Client: The target is a resolvase-like protein from Nocardia.

Target sequence: MNKQISKPAGAHWFTRTPADIGFAHRRKRRRTVVKTAIGYVRTDLAGPSRPRYETLIRTTAVDLGYELLGTLVLAATPLTRLQFLATELAADVVLCPTFEHLEGQVPTGLLTVTDVIVLDPFTTYSRRNPQLLV

Starting binder: MRKLVEFRFRTKDSPYAARIYEDDEISPDYVYILILDLDSNTAFARSKPRKKIGRLLENFSDNYDEELEEFLIRLVENKDYGEVSPYLEIR

Co-folded model of the target and the binder:
Amino acid sequence: MNKQISKPAGAHWFTRTPADIGFAHRRKRRRTVVKTAIGYVRTDLAGPSRPRYETLIRTTAVDLGYELLGTLVLAATPLTRLQFLATELAADVVLCPTFEHLEGQVPTGLLTVTDVIVLDPFTTYSRRNPQLLV
Amino acid sequence: MRKLVEFRFRTKDSPYAARIYEDDEISPDYVYILILDLDSNTAFARSKPRKKIGRLLENFSDNYDEELEEFLIRLVENKDYGEVSPYLEIR
Repeated sequence: MNKQISKPAGAHWFTRTPADIGFAHRRKRRRTVVKTAIGYVRTDLAGPSRPRYETLIRTTAVDLGYELLGTLVLAATPLTRLQFLATELAADVVLCPTFEHLEGQVPTGLLTVTDVIVLDPFTTYSRRNPQLLV
Repeated sequence: MRKLVEFRFRTKDSPYAARIYEDDEISPDYVYILILDLDSNTAFARSKPRKKIGRLLENFSDNYDEELEEFLIRLVENKDYGEVSPYLEIR
């Protein structure tokens, strides 16, 4: 099969390929069903708090048992773009420091592709099933 | 957004990966550049006019592209997230 191409090859953070699943990964993640997370921090809102937010995201992901794929550190951006990135990175949850990062409320479109956790105040939002749309 | 390129490169400070997409949220004249710092697992993103890198993308293939690599290295090293599109910060 010559189609085993460089689909996002070598991107340990962007995607996971079958070839990247090392022997150690399976041992460390005994159940193979490990939910993944990405962080989202807006630079324009975080300012000097940015390192604290990145640390809070990392520690929260560990505490909740997520594999943190990485943290998006972005200037203000349309929230449809965050939705695209969550899909592209195959995240099971987006961790975000405050509601202000999400413009005051969790967008419905984002919940069609991922869970969302706002860290302060700590609030969880479950992914919606698009299959139930009528 | 259609992915145009995925590319790994490194600077003196860190290894990086880049993904470049057509930026449908702004216009066909822009690309969205997502860059991951592979040491810290943080990502940056910026929209840039397609003309800035369009010639590089037209010639990109499965092979290594020195011009694209140099562009990306300069983007990261100069912290030049650079030119603001008219629509970059619109919600």

Consultant: Every structure and effect discussed here is a prediction, with no binding measurements behind it.

Client: What does E6W+E25D+S47Y do to the binder?

Consultant: Glu6 grazes target Ala9 and Ala11, Glu25 hydrogen-bonds to target Thr80, and Ser47 brushes target Arg81. The candidate is predicted to bind worse, with no reliable placement on the target. The shorter aspartate may miss Thr80, or the new rings may crowd the interface, but their effects cannot be separated.

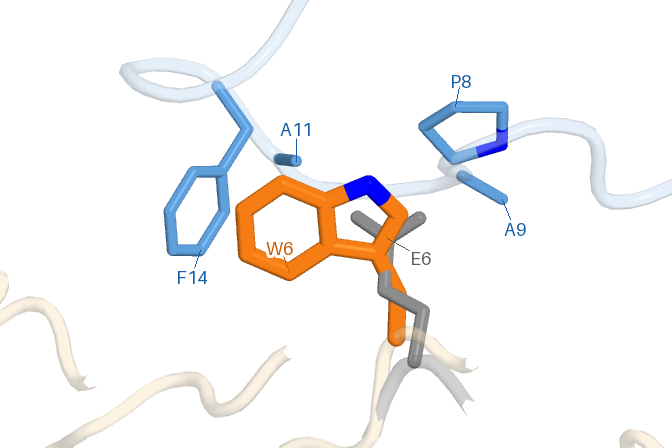
E6W overlaid on the baseline pose near target Ala9, Ala11 and Phe14, with the old side chain gray, the new one orange and target residues blue. Dashes in these pictures mark polar contacts in a single prediction; only those that persist from model to model count as bonds in the text.

Client: What about I26E?

Consultant: Ile26, in a binder loop, lightly touches target Arg81. Predicted binding is weaker, and the pose is uncertain. Glutamate could in principle pair with arginine, but this spot may prefer a nonpolar group against the arginine's hydrocarbon stem.

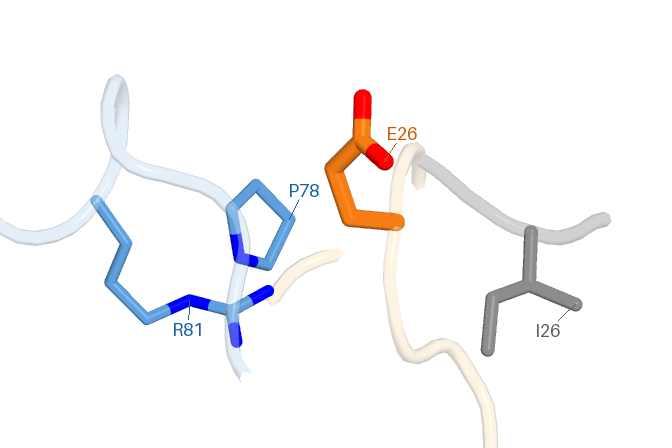
I26E beside target Pro78 and Arg81.

Client: And L34Y?

Consultant: Leu34, on the binder's third strand, rests against target Phe14 and Leu85. With tyrosine it is predicted to bind worse, and no convincing complex emerges. A rigid ring with a polar tip may fit this greasy patch poorly.

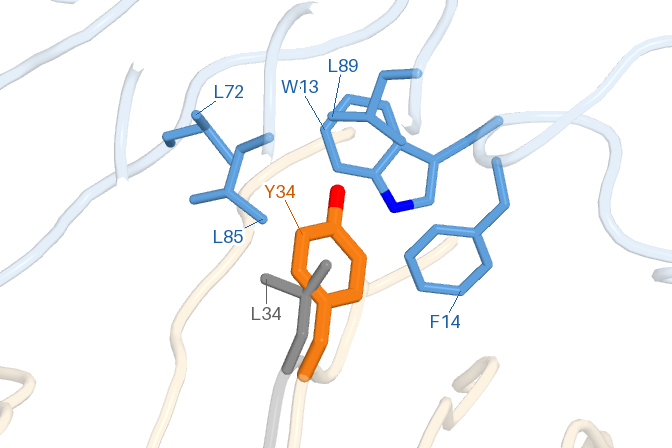
L34Y overlaid near target Phe14, Leu72 and Leu85.

Client: How does N41Q fare?

Consultant: Asn41, on the fourth strand, pairs backbone to backbone with target Thr71. Predicted binding is stronger, so this becomes the baseline. The pose shifts, and Gln41 keeps the pairing while adding a hydrogen bond to the backbone of target Leu68. Its extra methylene probably supplies the reach.

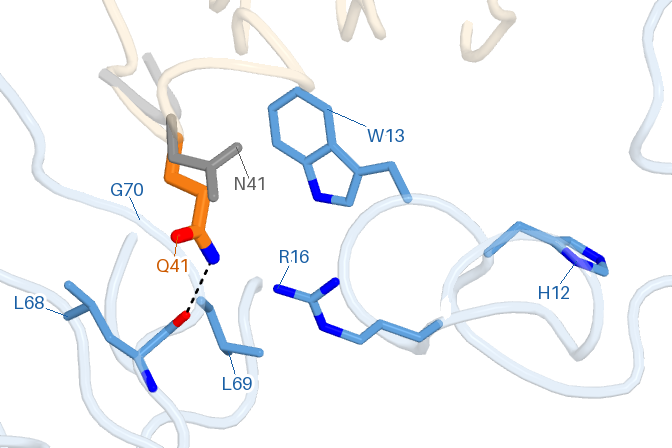
N41Q near target Leu68, Leu69 and Gly70.

Client: Suppose we add F9V+Y32Q+S85A.

Consultant: Tyr32, on the third strand, lies against target Arg81, while Phe9 and Ser85 have no lasting target contact. This is predicted to bind much worse, with no dependable pose. Losing the ring against Arg81 is one possible cause, though shrinking Phe9 could also disturb the binder's fold.

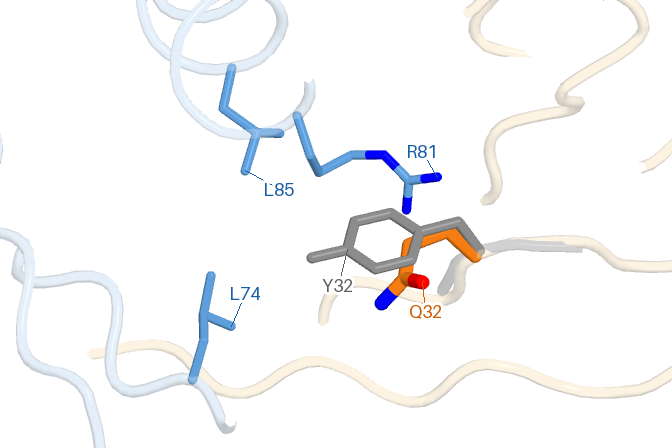
Y32Q overlaid near target Leu74, Arg81 and Leu85.

Client: What happens with R19Y?

Consultant: Arg19, on the second strand, leans on target Phe14 and forms a salt bridge with target Glu88. Predicted binding is far weaker, and the binder's position is unresolved. Tyrosine cannot replace the positive charge, which suggests the bridge matters.

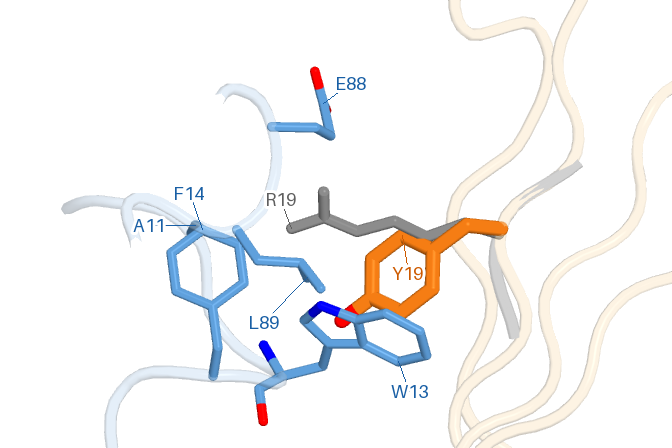
R19Y overlaid near target Phe14 and Glu88.

Client: And E6M+D23G+Y87W?

Consultant: Asp23, in a loop, makes a salt bridge with target Arg81; Glu6 and Tyr87 make no consistent contact here. The candidate is predicted to bind far worse and has no trustworthy pose. Glycine removes the bridge and probably loosens the loop, although the other changes may contribute.

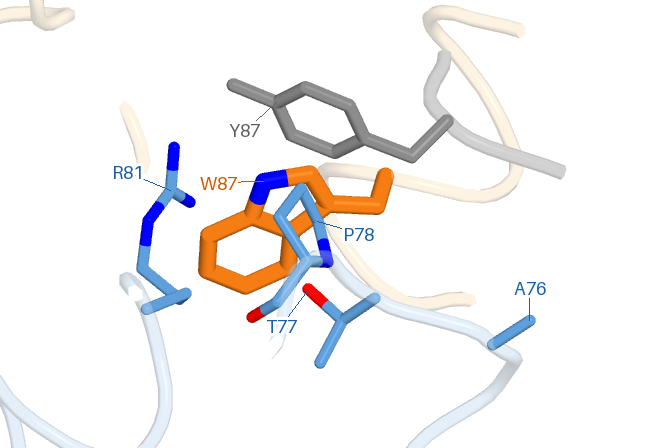
Y87W overlaid near target Ala76, Pro78 and Arg81.

Client: What does reversing a charge with E83K do?

Consultant: Glu83, in a loop, only skims target Arg50 and Ala75. Predicted binding is about the same, so the baseline stays. The pose moves and Lys83 has no persistent contact, as might be expected at the interface's rim.

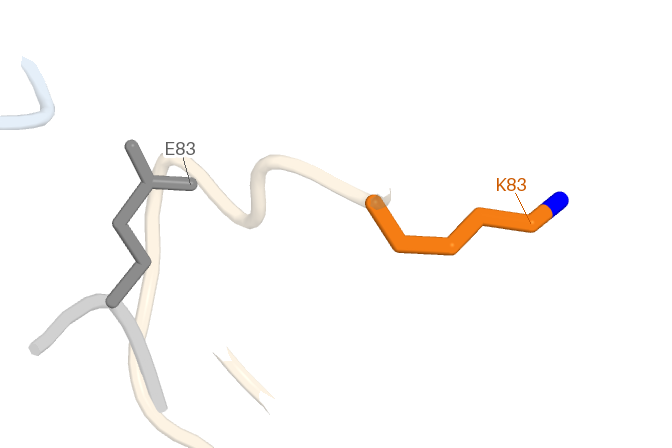
E83K with the old binder laid onto the new pose, and no target residue close enough to draw.

Client: How about R8L?

Consultant: Arg8, on the first strand, brushes target His12, Thr15 and Asp20. Predicted binding hardly changes, and the change is not kept. In a shifted pose, Leu8 grazes target Ile5 and Arg16, and binder Tyr21 gains a hydrogen bond to target Glu88. Such light contacts at position 8 seem interchangeable.

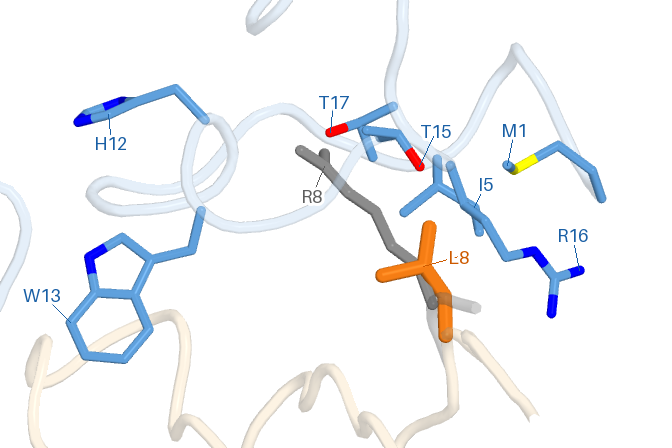
R8L near target Ile5, His12, Thr15 and Arg16.

Client: And L36Y?

Consultant: Leu36, on the third strand, sits against target Trp13. The candidate is predicted to bind about equally well, leaving the baseline as it is. The pose adjusts and Tyr36 hydrogen-bonds to the backbone of target Leu69, perhaps just offsetting the lost packing.

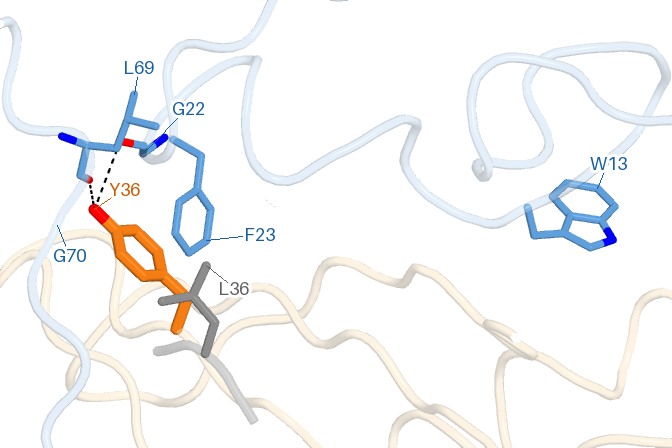
L36Y near target Trp13 and Leu69.

Client: What comes of S27I?

Consultant: Ser27 is a loop residue with no regular target partner. This one is predicted to bind better and is carried forward. Ile27 itself only brushes target Arg81, but the pose shifts and binder Ile26 now packs against that arginine. The benefit may be indirect, through seating its neighbor.

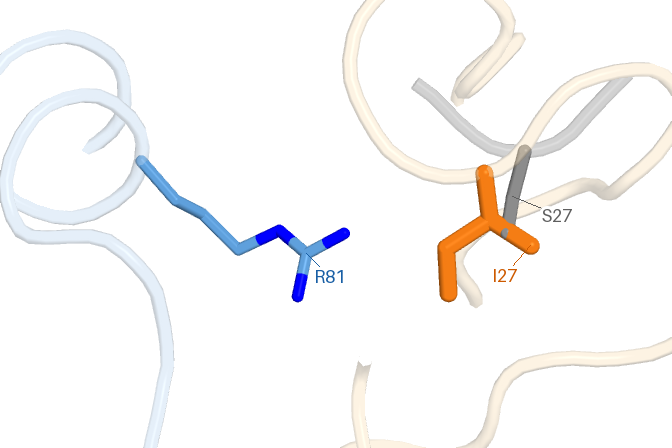
S27I beside target Arg81.

Client: Take Y32E+L34K+T42I.

Consultant: Tyr32 lies on target Arg81, and Leu34 now on target Phe23. Thr42, on the fourth strand, hydrogen-bonds to target Glu54 and packs against target Val73. Predicted binding is much weaker, without a credible pose. Placing charges at two packing positions could be costly, but this candidate alone cannot assign blame.

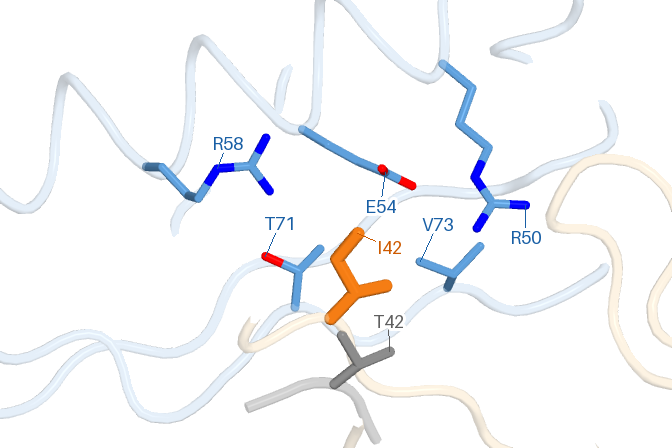
T42I near target Glu54, Thr71 and Val73.

Client: What about D23P?

Consultant: Asp23 still bridges to target Arg81. With proline, the binder is predicted to bind far worse and cannot be placed with confidence. Proline may distort the loop, but it shares the loss of charge with the earlier glycine, pointing to the salt bridge.

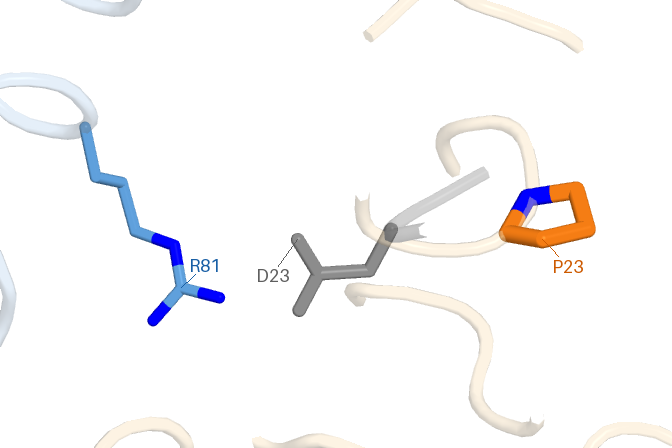
D23P overlaid beside target Arg81.

Client: And R8M+A17Q+T42R?

Consultant: In this baseline Arg8 rests on target Ala9 and Ile21, Ala17 grazes target Gly22, and Thr42 contacts target Glu54 and Val73. Predicted binding is far weaker, with no clear pose. Since position 8 tolerates leucine, the larger side chains at 17 or 42 are likelier causes.

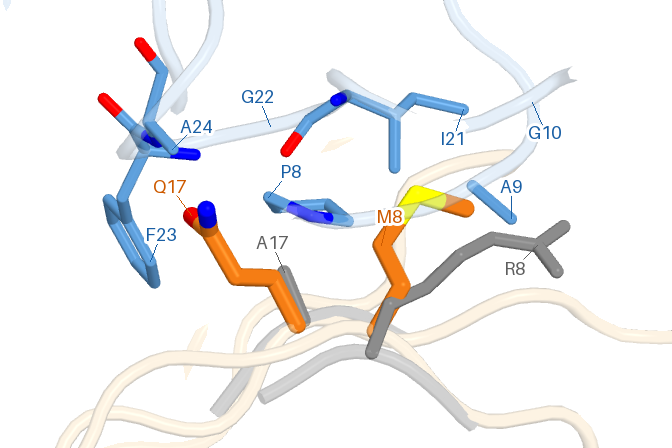
R8M and A17Q overlaid near target Ala9, Ile21 and Gly22.

Client: What does R8E do?

Consultant: It replaces that same arginine against target Ala9 and Ile21. Predicted binding is essentially unchanged, and the baseline stands. The pose shifts, leaving Glu8 just touching target Ser6. Charge here appears to matter little.

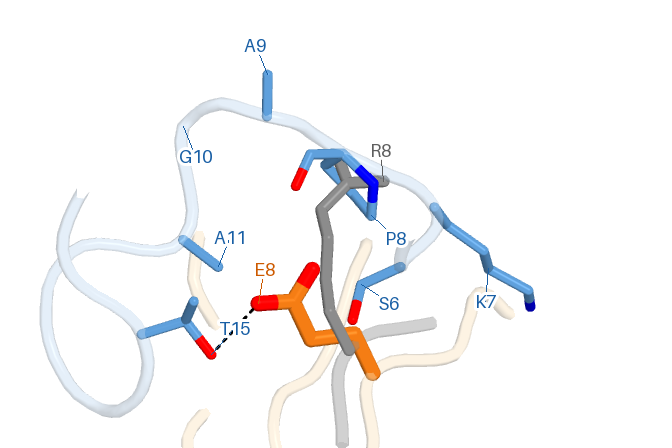
R8E near target Ser6 and Ala9.

Client: And T42I by itself?

Consultant: Thr42 has its hydrogen bond to target Glu54 and its packing on target Val73. Predicted binding is stronger, making this the new baseline. In a shifted pose, Ile42 gives up the hydrogen bond and packs on both residues. It keeps threonine's strand-friendly branching and adds nonpolar surface, which probably repays the loss. That implicates Y32E, L34K or both in the earlier triple change.

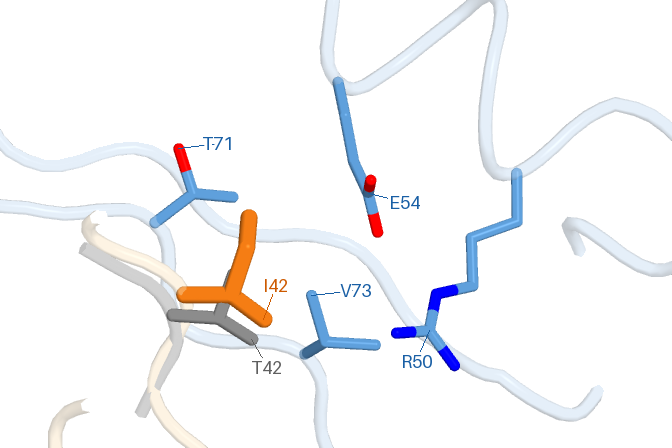
T42I near target Glu54 and Val73.

Client: How does Y32F+A43Y+G82D fare?

Consultant: Tyr32 lies on target Arg81. Ala43 pairs with the backbone of target Thr71 and Val73 and touches target Leu72, while Gly82 has no stable contact. The candidate is predicted to bind better, and all three changes are kept. The pose shifts, and Phe32 packs on target Arg81 and Leu85. Tyr43 retains the pairing and spreads over target Gly70, Thr71, Leu72 and Leu89, while Asp82 skims target Thr43 and Ala75. Broader aromatic packing is a plausible reason, though no single change can be credited.

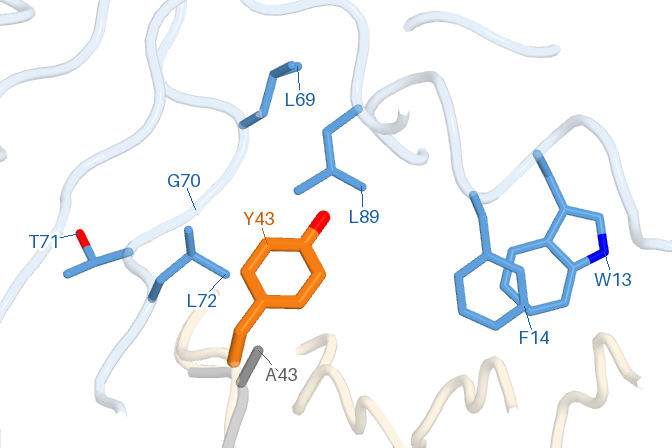
A43Y near target Gly70, Thr71, Leu72 and Leu89.

Client: What about E83K on this baseline?

Consultant: Glu83 now brushes target Thr43 and Ala75. Predicted binding stays about level, so the change is dropped. Despite a shift in pose, Lys83 makes the same faint contacts, again suggesting a peripheral position.

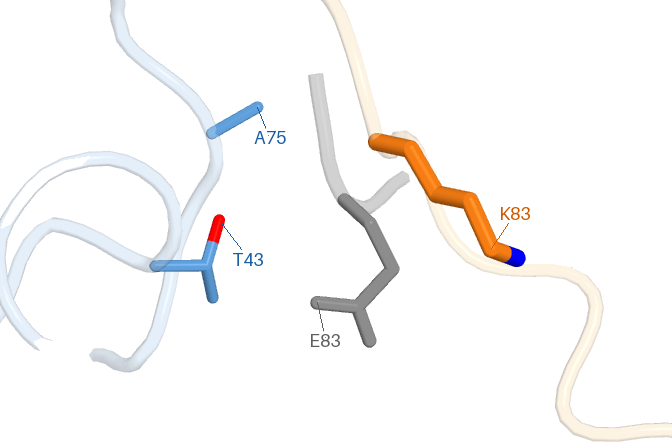
E83K near target Thr43 and Ala75.

Client: Which design is best overall?

Consultant: The one carrying S27I+Y32F+N41Q+T42I+A43Y+G82D. It is predicted to bind far better than the starting binder, with a confidently modelled interface.

Final binder: MRKLVEFRFRTKDSPYAARIYEDDEIIPDYVFILILDLDSQIYFARSKPRKKIGRLLENFSDNYDEELEEFLIRLVENKDYDEVSPYLEIR

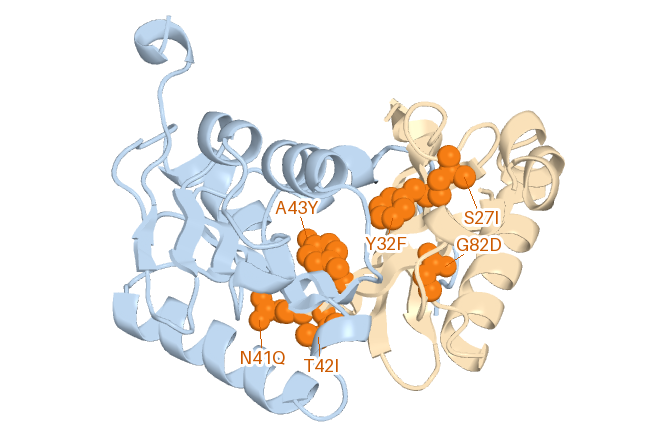
The whole final complex, with the target pale blue, the binder pale orange and side chains that differ from the start as orange spheres.

Client: What does this target want from a binder?

Consultant: The predictions favor a binder strand paired with the backbone of target Thr71 and Val73. Along it, they favor glutamine at 41 to reach target Leu68 and a branched nonpolar residue at 42 against target Val73. Tyrosine at 43 covers target Leu72 and Leu89, though it appears only alongside other changes.

They also favor two charge pairs: binder Asp23 with target Arg81, and binder Arg19 with target Glu88, which binder Lys3 and Tyr21 also engage. Around target Arg81, they favor nonpolar packing from isoleucines at 26 and 27 and an aromatic ring at 32.

Binder positions 8, 36 and 83 tolerate the changes tried. The predictions argue against breaking either charge pair, or putting glutamate at 26 or tyrosine at 34. Less certainly, since those changes come in groups, they disfavor glutamine or glutamate at 32 and lysine at 34.